# Designing a nanobody against a PaaX family regulator

The target is a PaaX family transcriptional regulator from Roseobacteraceae.

Target sequence: MPSDPYSAALNILTATGTQRVWSVLVSVFGDLARHEGEGIDGPVLTALMAEAQIKPEATRVALHRLRNDDWITSVKSGRTSHHSLTRTGRRLSLAASARIYSTPVEAAQGWQLVLLETATSESREQMEAQGFAPLAPRLYIGADTATPPAGTLALPATTAPRWLGAQFEPKDLSQDYAALYERLAALDALKLDAAALSPIQIGVLRSLIVHGWRRLVLKHPDLPPDVYSDAWRGHDCRALVTGLLARLPRPALSALHD

Its site is mostly helical. Hydrophobic target residues such as W22, W71, L92 and L218 lie among basic ones, including R91, R214 and R215, and acidic ones, including D69 and E125.

Starting nanobody: DVQLQASGGGSVQAGGSLRLSCVASQNITDFDQLGWYRQVPGSQRERVALILYNFTDYAGSVEGRFTISRDNAKNSIYLQMNNLKPEDSAVYYCRALGRGEYWGQGTQVTVSS

The two are predicted to dock like this:
Amino acid sequence: MPSDPYSAALNILTATGTQRVWSVLVSVFGDLARHEGEGIDGPVLTALMAEAQIKPEATRVALHRLRNDDWITSVKSGRTSHHSLTRTGRRLSLAASARIYSTPVEAAQGWQLVLLETATSESREQMEAQGFAPLAPRLYIGADTATPPAGTLALPATTAPRWLGAQFEPKDLSQDYAALYERLAALDALKLDAAALSPIQIGVLRSLIVHGWRRLVLKHPDLPPDVYSDAWRGHDCRALVTGLLARLPRPALSALHD
Amino acid sequence: DVQLQASGGGSVQAGGSLRLSCVASQNITDFDQLGWYRQVPGSQRERVALILYNFTDYAGSVEGRFTISRDNAKNSIYLQMNNLKPEDSAVYYCRALGRGEYWGQGTQVTVSS
């Protein structure tokens, strides 16, 4: 009798060893309060983090770190604080959201090579900001959905030799994806019912799912499945995250504050 | 246990350029954030540039003039600083943030009028 699927889900999501509280909070703000004008009161943050078994003092320390990093800003309203993303925190959270929340259908179906006229540090930064990864000084690879800069030669491609994909499957990342896949599959098997969950419970589950996912999906180019080996679990994780987040619709901020 | 070695500072005339380097003792792909900060005596460190995975952000005072980049094969982080101004004078520190937080020892940048 797993008569409490919520407790089972939390156990799965929190069993990954030591997590940095500030990083979980980045995912909380990025999922629940990403847009301009949105924010979360201190008591709600404390309640969300307490569900993940994070003590109030650890939450306060992590909020202080996020303020020092200019990721969040805080204002007092009576005896409570209200926290929201800064311009920097919001801009970076919005930029990452396309990769984090894209479904398997929305994800890249092909890939491209992009040749630069010249290689400079400025052009490298621009290419990497657009989602391209270097193969050689003037040659980059990226998803077919990425926009190459003006003045470059873009060459679409549909086939890839196995050695090409292997450059984007470092052992550590592949192991982390395999571990995430096992957790997401176990979580999916619980068949969570959002109607049986409070807004705080949905909020913490979503934030922990996004936390585990964003730390991996942002570490590599968004290349289609046929570029990677059969052992690569990144696309399987995307499918599971998509289904899990659809099952756990984002609660309204007003509902979290009730 | 991660060590960051910063270098490339020096003295330059206003309008000049410098390139800072920071070499990590471990694989920089293990970190969530990589950045450059600066500090003038008597002030708190301020963020100059940040890489969050493949996204970058800059302080308003340096946007368009400074470029942060990395070379994963060399475990290195760079800051290209162009069109330097006297107010850019500071000790510059690299930072890597992931499971832990690690700082370089700093490198002095001095910009003359």
């Amino acid at each position: 009798m797993p008569s409490d699927p919520y407790s089972a889900a939390l156990n799965i999501l929190t069993a990954t060893g030591t997590q940095r509280v500030w990083s979980v909070l980045v995912s909380v703000f990025g999922d629940l309060a990403r847009h301009e004008g949105e924010g979360i009161d201190g008591p709600v943050l404390t309640a969300l983090m307490a569900e993940a078994q994070i003590k109030p003092e650890a939450t306060r320390v992590a909020l202080h770190r996020l303020r020092n990093d200019d990721w969040i800003t805080s204002v007092k309203s009576g005896r409570t604080s209200h926290h929201s993303l800064t311009r920097t925190g919001r801009r970076l959270s919005l930029a990452a959201s396309a990769r984090i929340y894209s479904t398997p259908v929305e994800a890249a179906q092909g890939w491209q090579l992009v040749l630069l006229e010249t290689a400079t540090s400025e052009s490298r930064e621009q290419m990497e900001a657009q989602g391209f990864a270097p193969l050689a000084p003037r040659l980059y690879i990226g998803a077919d959905t990425a926009t190459p800069p003006a003045g470059t030669l873009a060459l679409p491609a549909t086939t890839a030799p196995r050695w090409l994909g292997a450059q984007f499957e470092p052992k550590d990342l592949s192991q982390d994806y395999a571990a995430l896949y096992e957790r997401l599959a176990a979580l999916d098997a619980l068949k969570l019912d959002a109607a049986a969950l409070s807004p705080i419970q949905i909020g913490v589950l979503r934030s922990l799912i996004v936390h585990g996912w964003r730390r991996l999906v942002l570490k590599h180019p968004d290349l289609p499945p046929d570029v990677y080996s059969d052992a690569w679990r990144g696309h399987d994780c995307r499918a599971l995250v998509t289904g899990l987040l659809a099952r756990l619709p984002r609660p309204a901020l007003s509902a979290l504050h009730d | 246990d991660v060590q960051l070695q910063a270098s490339g500072g020096g003295s330059v005339q206003a309008g000049g350029s410098l390139r800072l380097s920071c070499v990590a003792s471990q694989n920089i792909t293990d970190f969530d954030q990589l950045g450059w900060y600066r500090q003038v005596p008597g002030s708190q460190r301020e963020r100059v540039a940040l890489i969050l995975y493949n996204f970058t952000d800059y302080a308003g005072s340096v946007e368009g003039r400074f470029t942060i980049s990395r070379d994963n094969a060399k475990n290195s982080i760079y800051l290209q600083m162009n069109n330097l101004k006297p107010e850019d004078s500071a000790v510059y520190y690299c930072r890597a943030l992931g499971r832990g937080e690690y700082w370089g020892q700093g490198t002095q940048v001095t910009v003359s009028s």

Residues are numbered sequentially along each chain, not by an antibody scheme. Every structure and outcome here comes from computation, and none from experiment. Each trial mutates the template, meaning the best design so far.

## 1. L50F + L97Y

Binder L50, in CDR2, rests against target L92, and binder L97, in CDR3, against target W22. Is predicted binding gained or reduced with L50F + L97Y?

It is greatly reduced, and the template stays. The variant has no reliable placement on the target, so there are no new contacts to read. An aromatic ring may be too bulky at either position, but we cannot separate the two mutations.

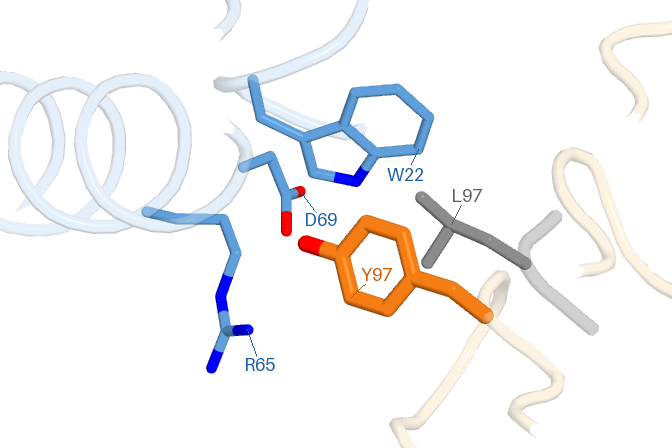
L97Y is shown with target W22, R65 and D69, with the old side chain in gray, the new one in orange and target residues in blue. Dashes in these pictures mark polar contacts in a single prediction; only those that persist from model to model count as bonds in the text.

## 2. R95Y

Binder R95, in CDR3, forms a salt bridge with target D69 but also sits near the like charge of target R65. Is R95Y a neutral change as far as modelled binding goes?

No, it is strongly detrimental, and no dependable complex emerges. Tyrosine removes the charge behind both the attraction and the repulsion, so perhaps the salt bridge is worth more than the repulsion costs.

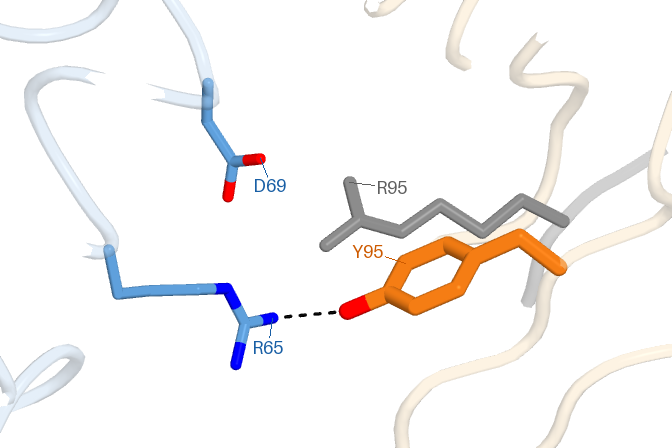
R95Y is shown with target R65 and D69.

## 3. L52F + D57W

In the binder's CDR2, L52 touches target W71. Binder D57 lies against target T88, R91 and L92, with a hydrogen bond to the threonine and a salt bridge to the arginine. Does L52F + D57W reduce predicted binding?

Yes, sharply, and the nanobody's position becomes uncertain. Tryptophan could be too large for the aspartate's niche, although this pair alone cannot assign the blame.

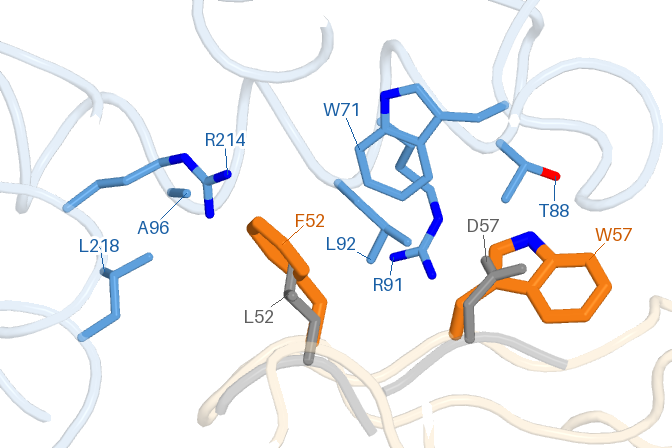
L52F + D57W is shown with target W71, T88, R91 and L92.

## 4. D57G

Glycine removes the side chain that binder D57 presents to target T88, R91 and L92. Is computed binding gained or reduced with D57G?

It is much reduced, with no trustworthy pose to inspect. The lost polar contacts are a likely cause, and glycine may also loosen the backbone.

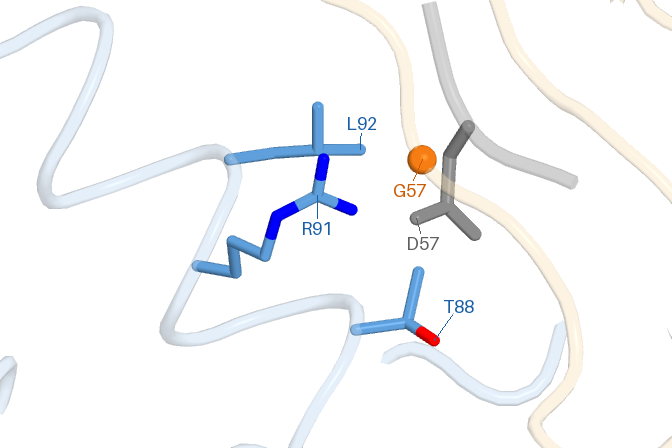
D57G is shown with target T88, R91 and L92.

## 5. D57L + Y58H

Binder D57 holds target T88 and R91, while its CDR2 neighbour Y58 leans on target E125 and hydrogen-bonds to it. Is D57L + Y58H neutral for predicted binding?

No, it is very damaging, and the complex cannot be placed with confidence. Leucine cannot make aspartate's polar contacts, and the shorter histidine may not reach target E125. Either could be responsible.

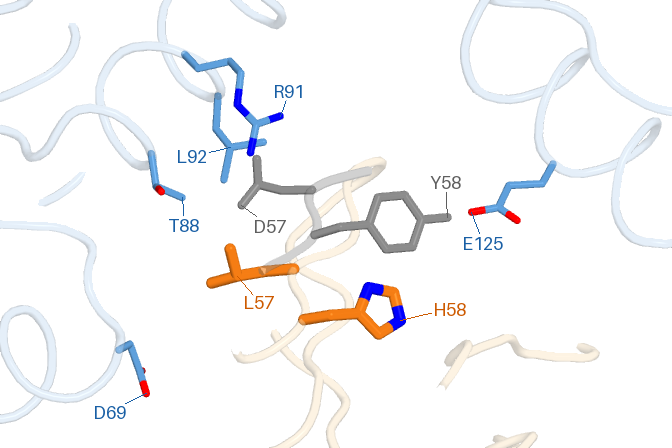
D57L + Y58H is shown with target T88, R91, L92 and E125.

## 6. D32E

Binder D32, in CDR1, only grazes target W22 and R215. Does D32E reduce modelled binding?

No, it increases it, and D32E enters the template. Binder E32 lies against target W22, hydrogen-bonds to S23 and forms a salt bridge with R215. The charge is the same, so the gain probably comes from reach: an extra methylene carries the carboxylate to its partners.

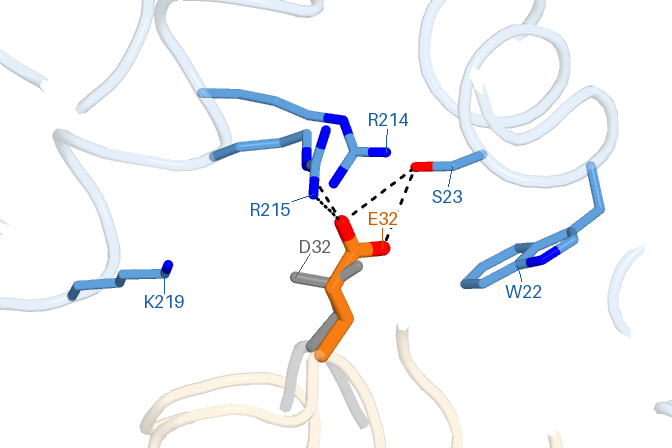
D32E is shown with target W22, S23, R214 and R215.

## 7. T56P

Binder T56, in CDR2, hydrogen-bonds through its backbone to target R91, and both touches and hydrogen-bonds to target E125. Is predicted binding gained or reduced with T56P?

It is gained, and T56P joins D32E in the template. Proline still touches target E125 but gives up the hydrogen bonds. Elsewhere, binder framework residue E63 gains salt bridges to target R87 and R91, binder L50 settles against target L92, and binder L52 leaves target W71. Proline restricts the backbone, which may seat CDR2 in a way that more than repays the losses.

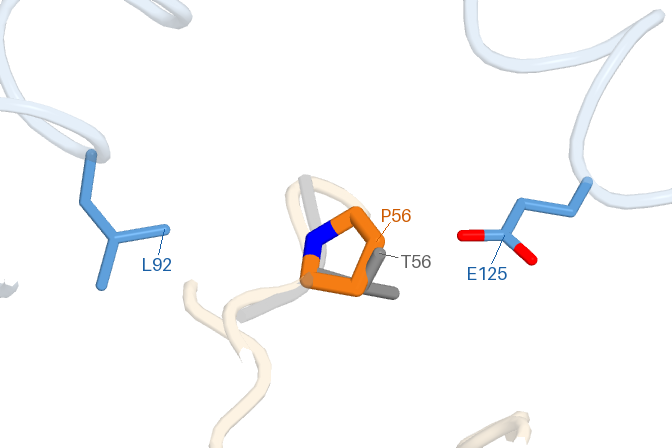
T56P is shown with target L92 and E125.

## 8. R99A

Binder R99, in CDR3, sits close to another positive charge, target R20. Is R99A neutral as far as computed binding goes?

Yes, essentially neutral, so the template keeps its arginine. Alanine only brushes target R20, and binder E63 loses its salt bridge to target R87. The repulsion may have been mild, or its relief may be offset by that loss.

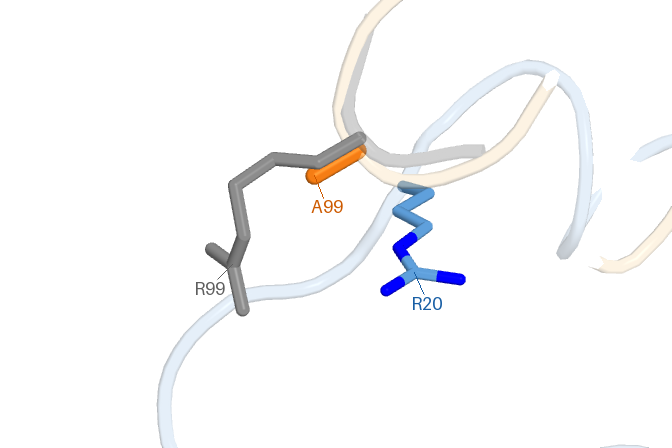
R99A is shown with target R20.

## 9. D57L

Binder D57 still hydrogen-bonds to target T88, pairs with R91 and touches L92. Does D57L, on its own, reduce predicted binding?

Yes, severely, leaving no reliable pose. Leucine is roughly aspartate's shape but has no polar group, which suggests that filling this space is not enough.

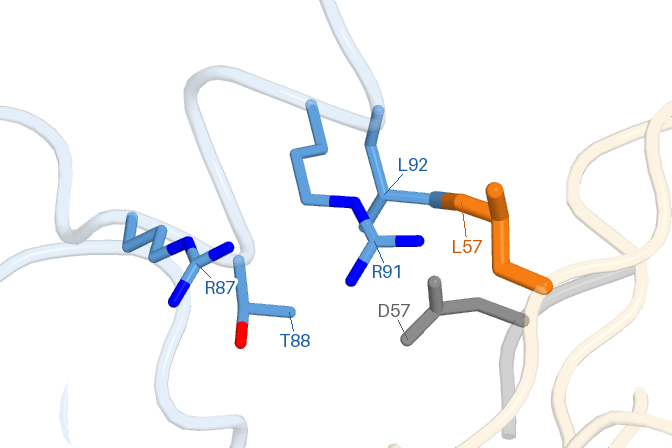
D57L is shown with target R87, T88, R91 and L92.

## 10. E32I + F55R

In the current template, binder E32 forms salt bridges with target R20, R214 and R215, besides contacting W22 and S23. Binder F55, in CDR2, nestles against target A95, A96 and L218. Is modelled binding gained or reduced with E32I + F55R?

It is heavily reduced, and no convincing complex forms. One mutation takes an acid away from a cluster of arginines, and the other puts a charge on a hydrophobic patch. Both are plausible causes, and neither is isolated.

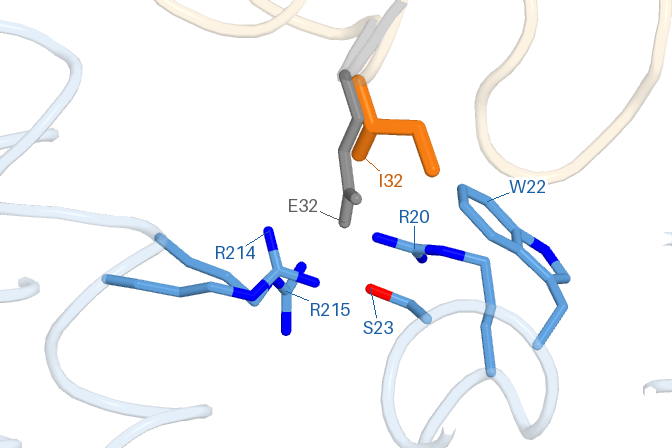
E32I, laid onto the template's pose, is shown with target R20, W22, S23, R214 and R215.

## 11. D30E

Binder D30, in CDR1, makes no lasting contact with the target. Is D30E a neutral change for predicted binding?

Yes, about neutral, and the template is unchanged. Glutamate finds no steady partner either. Extra length presumably helps only when it brings something within reach.

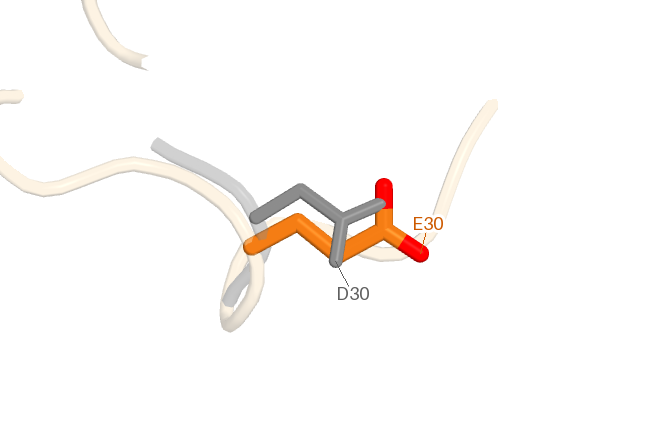
D30E is shown with no target residue close enough to draw.

## 12. L52F + R99A

Binder L52 now rests on target L92, and binder R99 remains near target R20. Does L52F + R99A reduce computed binding?

No, it increases it greatly, and both mutations enter the template. Binder F52 contacts target V26, W71 and L92, and its neighbour Y53 gains a hydrogen bond to target R214. Binder A99 hardly meets target R20.

Because R99A alone is neutral on the same template, L52F probably supplies the gain, its ring filling a hydrophobic pocket more fully than leucine. That also points to D57W as the trouble in trial 3, though the template there is different.

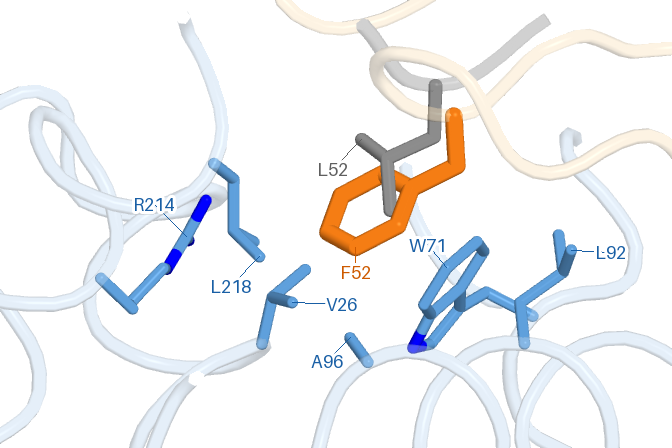
L52F is shown with target V26, W71, L92 and R214.

## 13. Y53R

Binder Y53, in CDR2, lies along target L218 and K219 and hydrogen-bonds to R214. Is predicted binding gained or reduced with Y53R?

It is reduced by a wide margin. Arginine still lies along target L218 and K219, but it loses the hydrogen bond and brings a positive charge close to the lysine. That loss and the repulsion are the likely reasons.

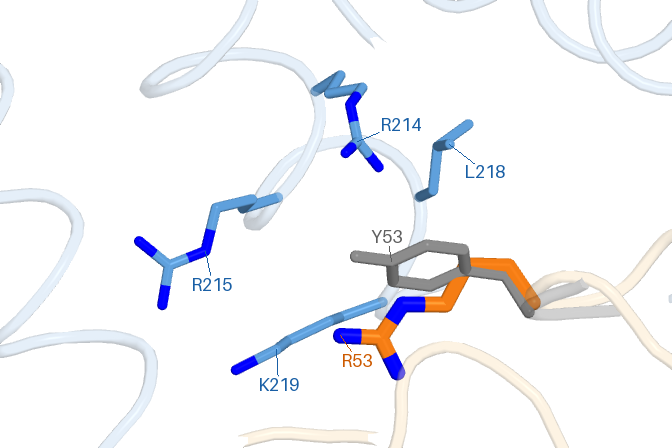
Y53R is shown with target R214, R215, L218 and K219.

## 14. D57H

We return to binder D57, with its hydrogen bond to target T88, salt bridge to R91 and contact with L92. Is D57H neutral as far as modelled binding goes?

Yes, roughly neutral, and the template retains aspartate. Histidine hydrogen-bonds to both target T88 and R91 and still touches L92. Elsewhere, binder framework residue R47 loses its bonds to target D70 and T88, the backbone of binder D30 gains a hydrogen bond to target R20, and binder E101 no longer sits by the like charge of target D69.

Set beside glycine and leucine, histidine suggests that this position needs well-placed hydrogen bonding more than a negative charge.

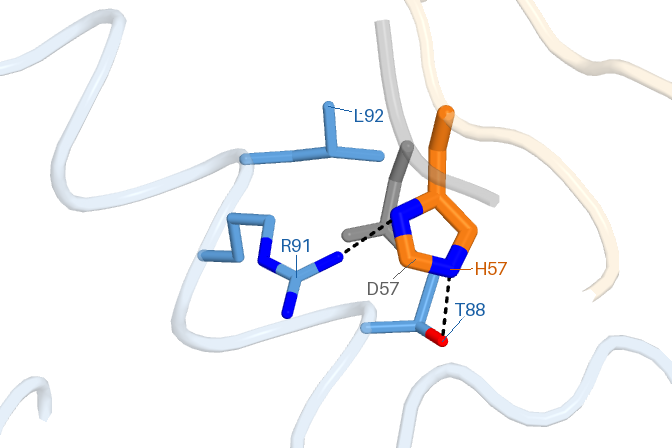
D57H is shown with target T88, R91 and L92.

## 15. D30G

Binder D30 now makes glancing contact with target R20. Does D30G reduce predicted binding?

No, it holds about level, and the template stays. Glycine has no steady target contact. Target R20 loses its salt bridge to binder E32 but gains a hydrogen bond to the backbone of binder A99. As with D30E, the side chain here seems to matter little.

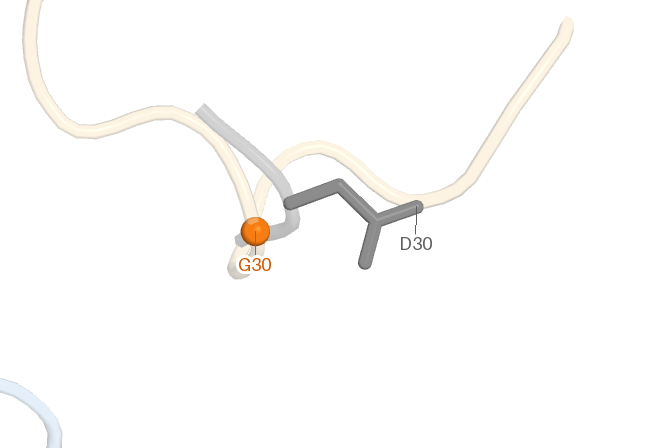
D30G is shown with no target residue near enough to draw.

## 16. E32S + L97Y

Binder E32 engages target R20, R214, R215 and S23, and both it and binder L97 lean on target W22. Is computed binding gained or reduced with E32S + L97Y?

It is greatly reduced, and neither mutation is kept. Binder S32 merely skims target W22. Binder Y97 leaves that tryptophan to touch and hydrogen-bond to target R65 and D69, while binder E101 loses its salt bridge to target R65. The new bonds apparently cannot repay these losses, but each mutation's share is unknown.

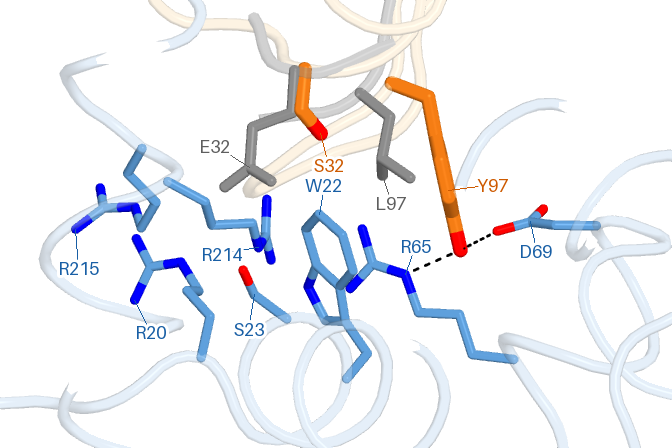
E32S + L97Y is shown with target R20, W22, S23, R65, D69, R214 and R215.

## What does this target want from a binder?

The best design comes from trial 12 and carries D32E + L52F + T56P + R99A. It is predicted to bind far better than the starting nanobody, with a confidently modelled interface.

Final nanobody: DVQLQASGGGSVQAGGSLRLSCVASQNITDFEQLGWYRQVPGSQRERVALIFYNFPDYAGSVEGRFTISRDNAKNSIYLQMNNLKPEDSAVYYCRALGAGEYWGQGTQVTVSS

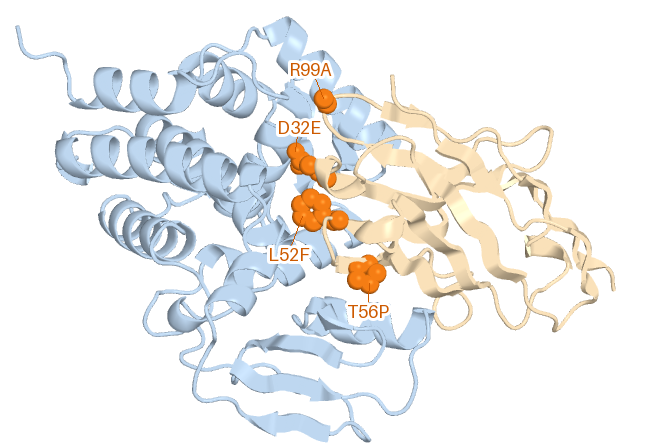
The final complex is shown with the target in pale blue, the binder in pale orange and the side chains that differ from the start as orange spheres.

The predictions favor a hydrophobic centre in the binder's CDR2, with F52 against target V26, W71 and L92. Beside it, binder L50 meets target L92, and binder F55 meets target A95, A96 and L218, although neither is tested alone. Proline is favored over threonine at binder position 56, probably for the shape it gives the loop.

Around that centre, they favor polar groups that reach their partners: glutamate at binder position 32 for target R20, R214 and R215, tyrosine at 53 for target R214, and arginine at 95 for target D69. At binder position 57, either aspartate or histidine can serve target T88 and R91. Binder R47, E63 and E101 add salt bridges whose worth is untested, while positions 30 and 99 tolerate the mutations tried.

The predictions argue against glycine or leucine at binder position 57, arginine at 53 and tyrosine at 95. Removing the acid at 32 or placing tyrosine at 97 also looks risky, though that evidence comes only from paired mutations.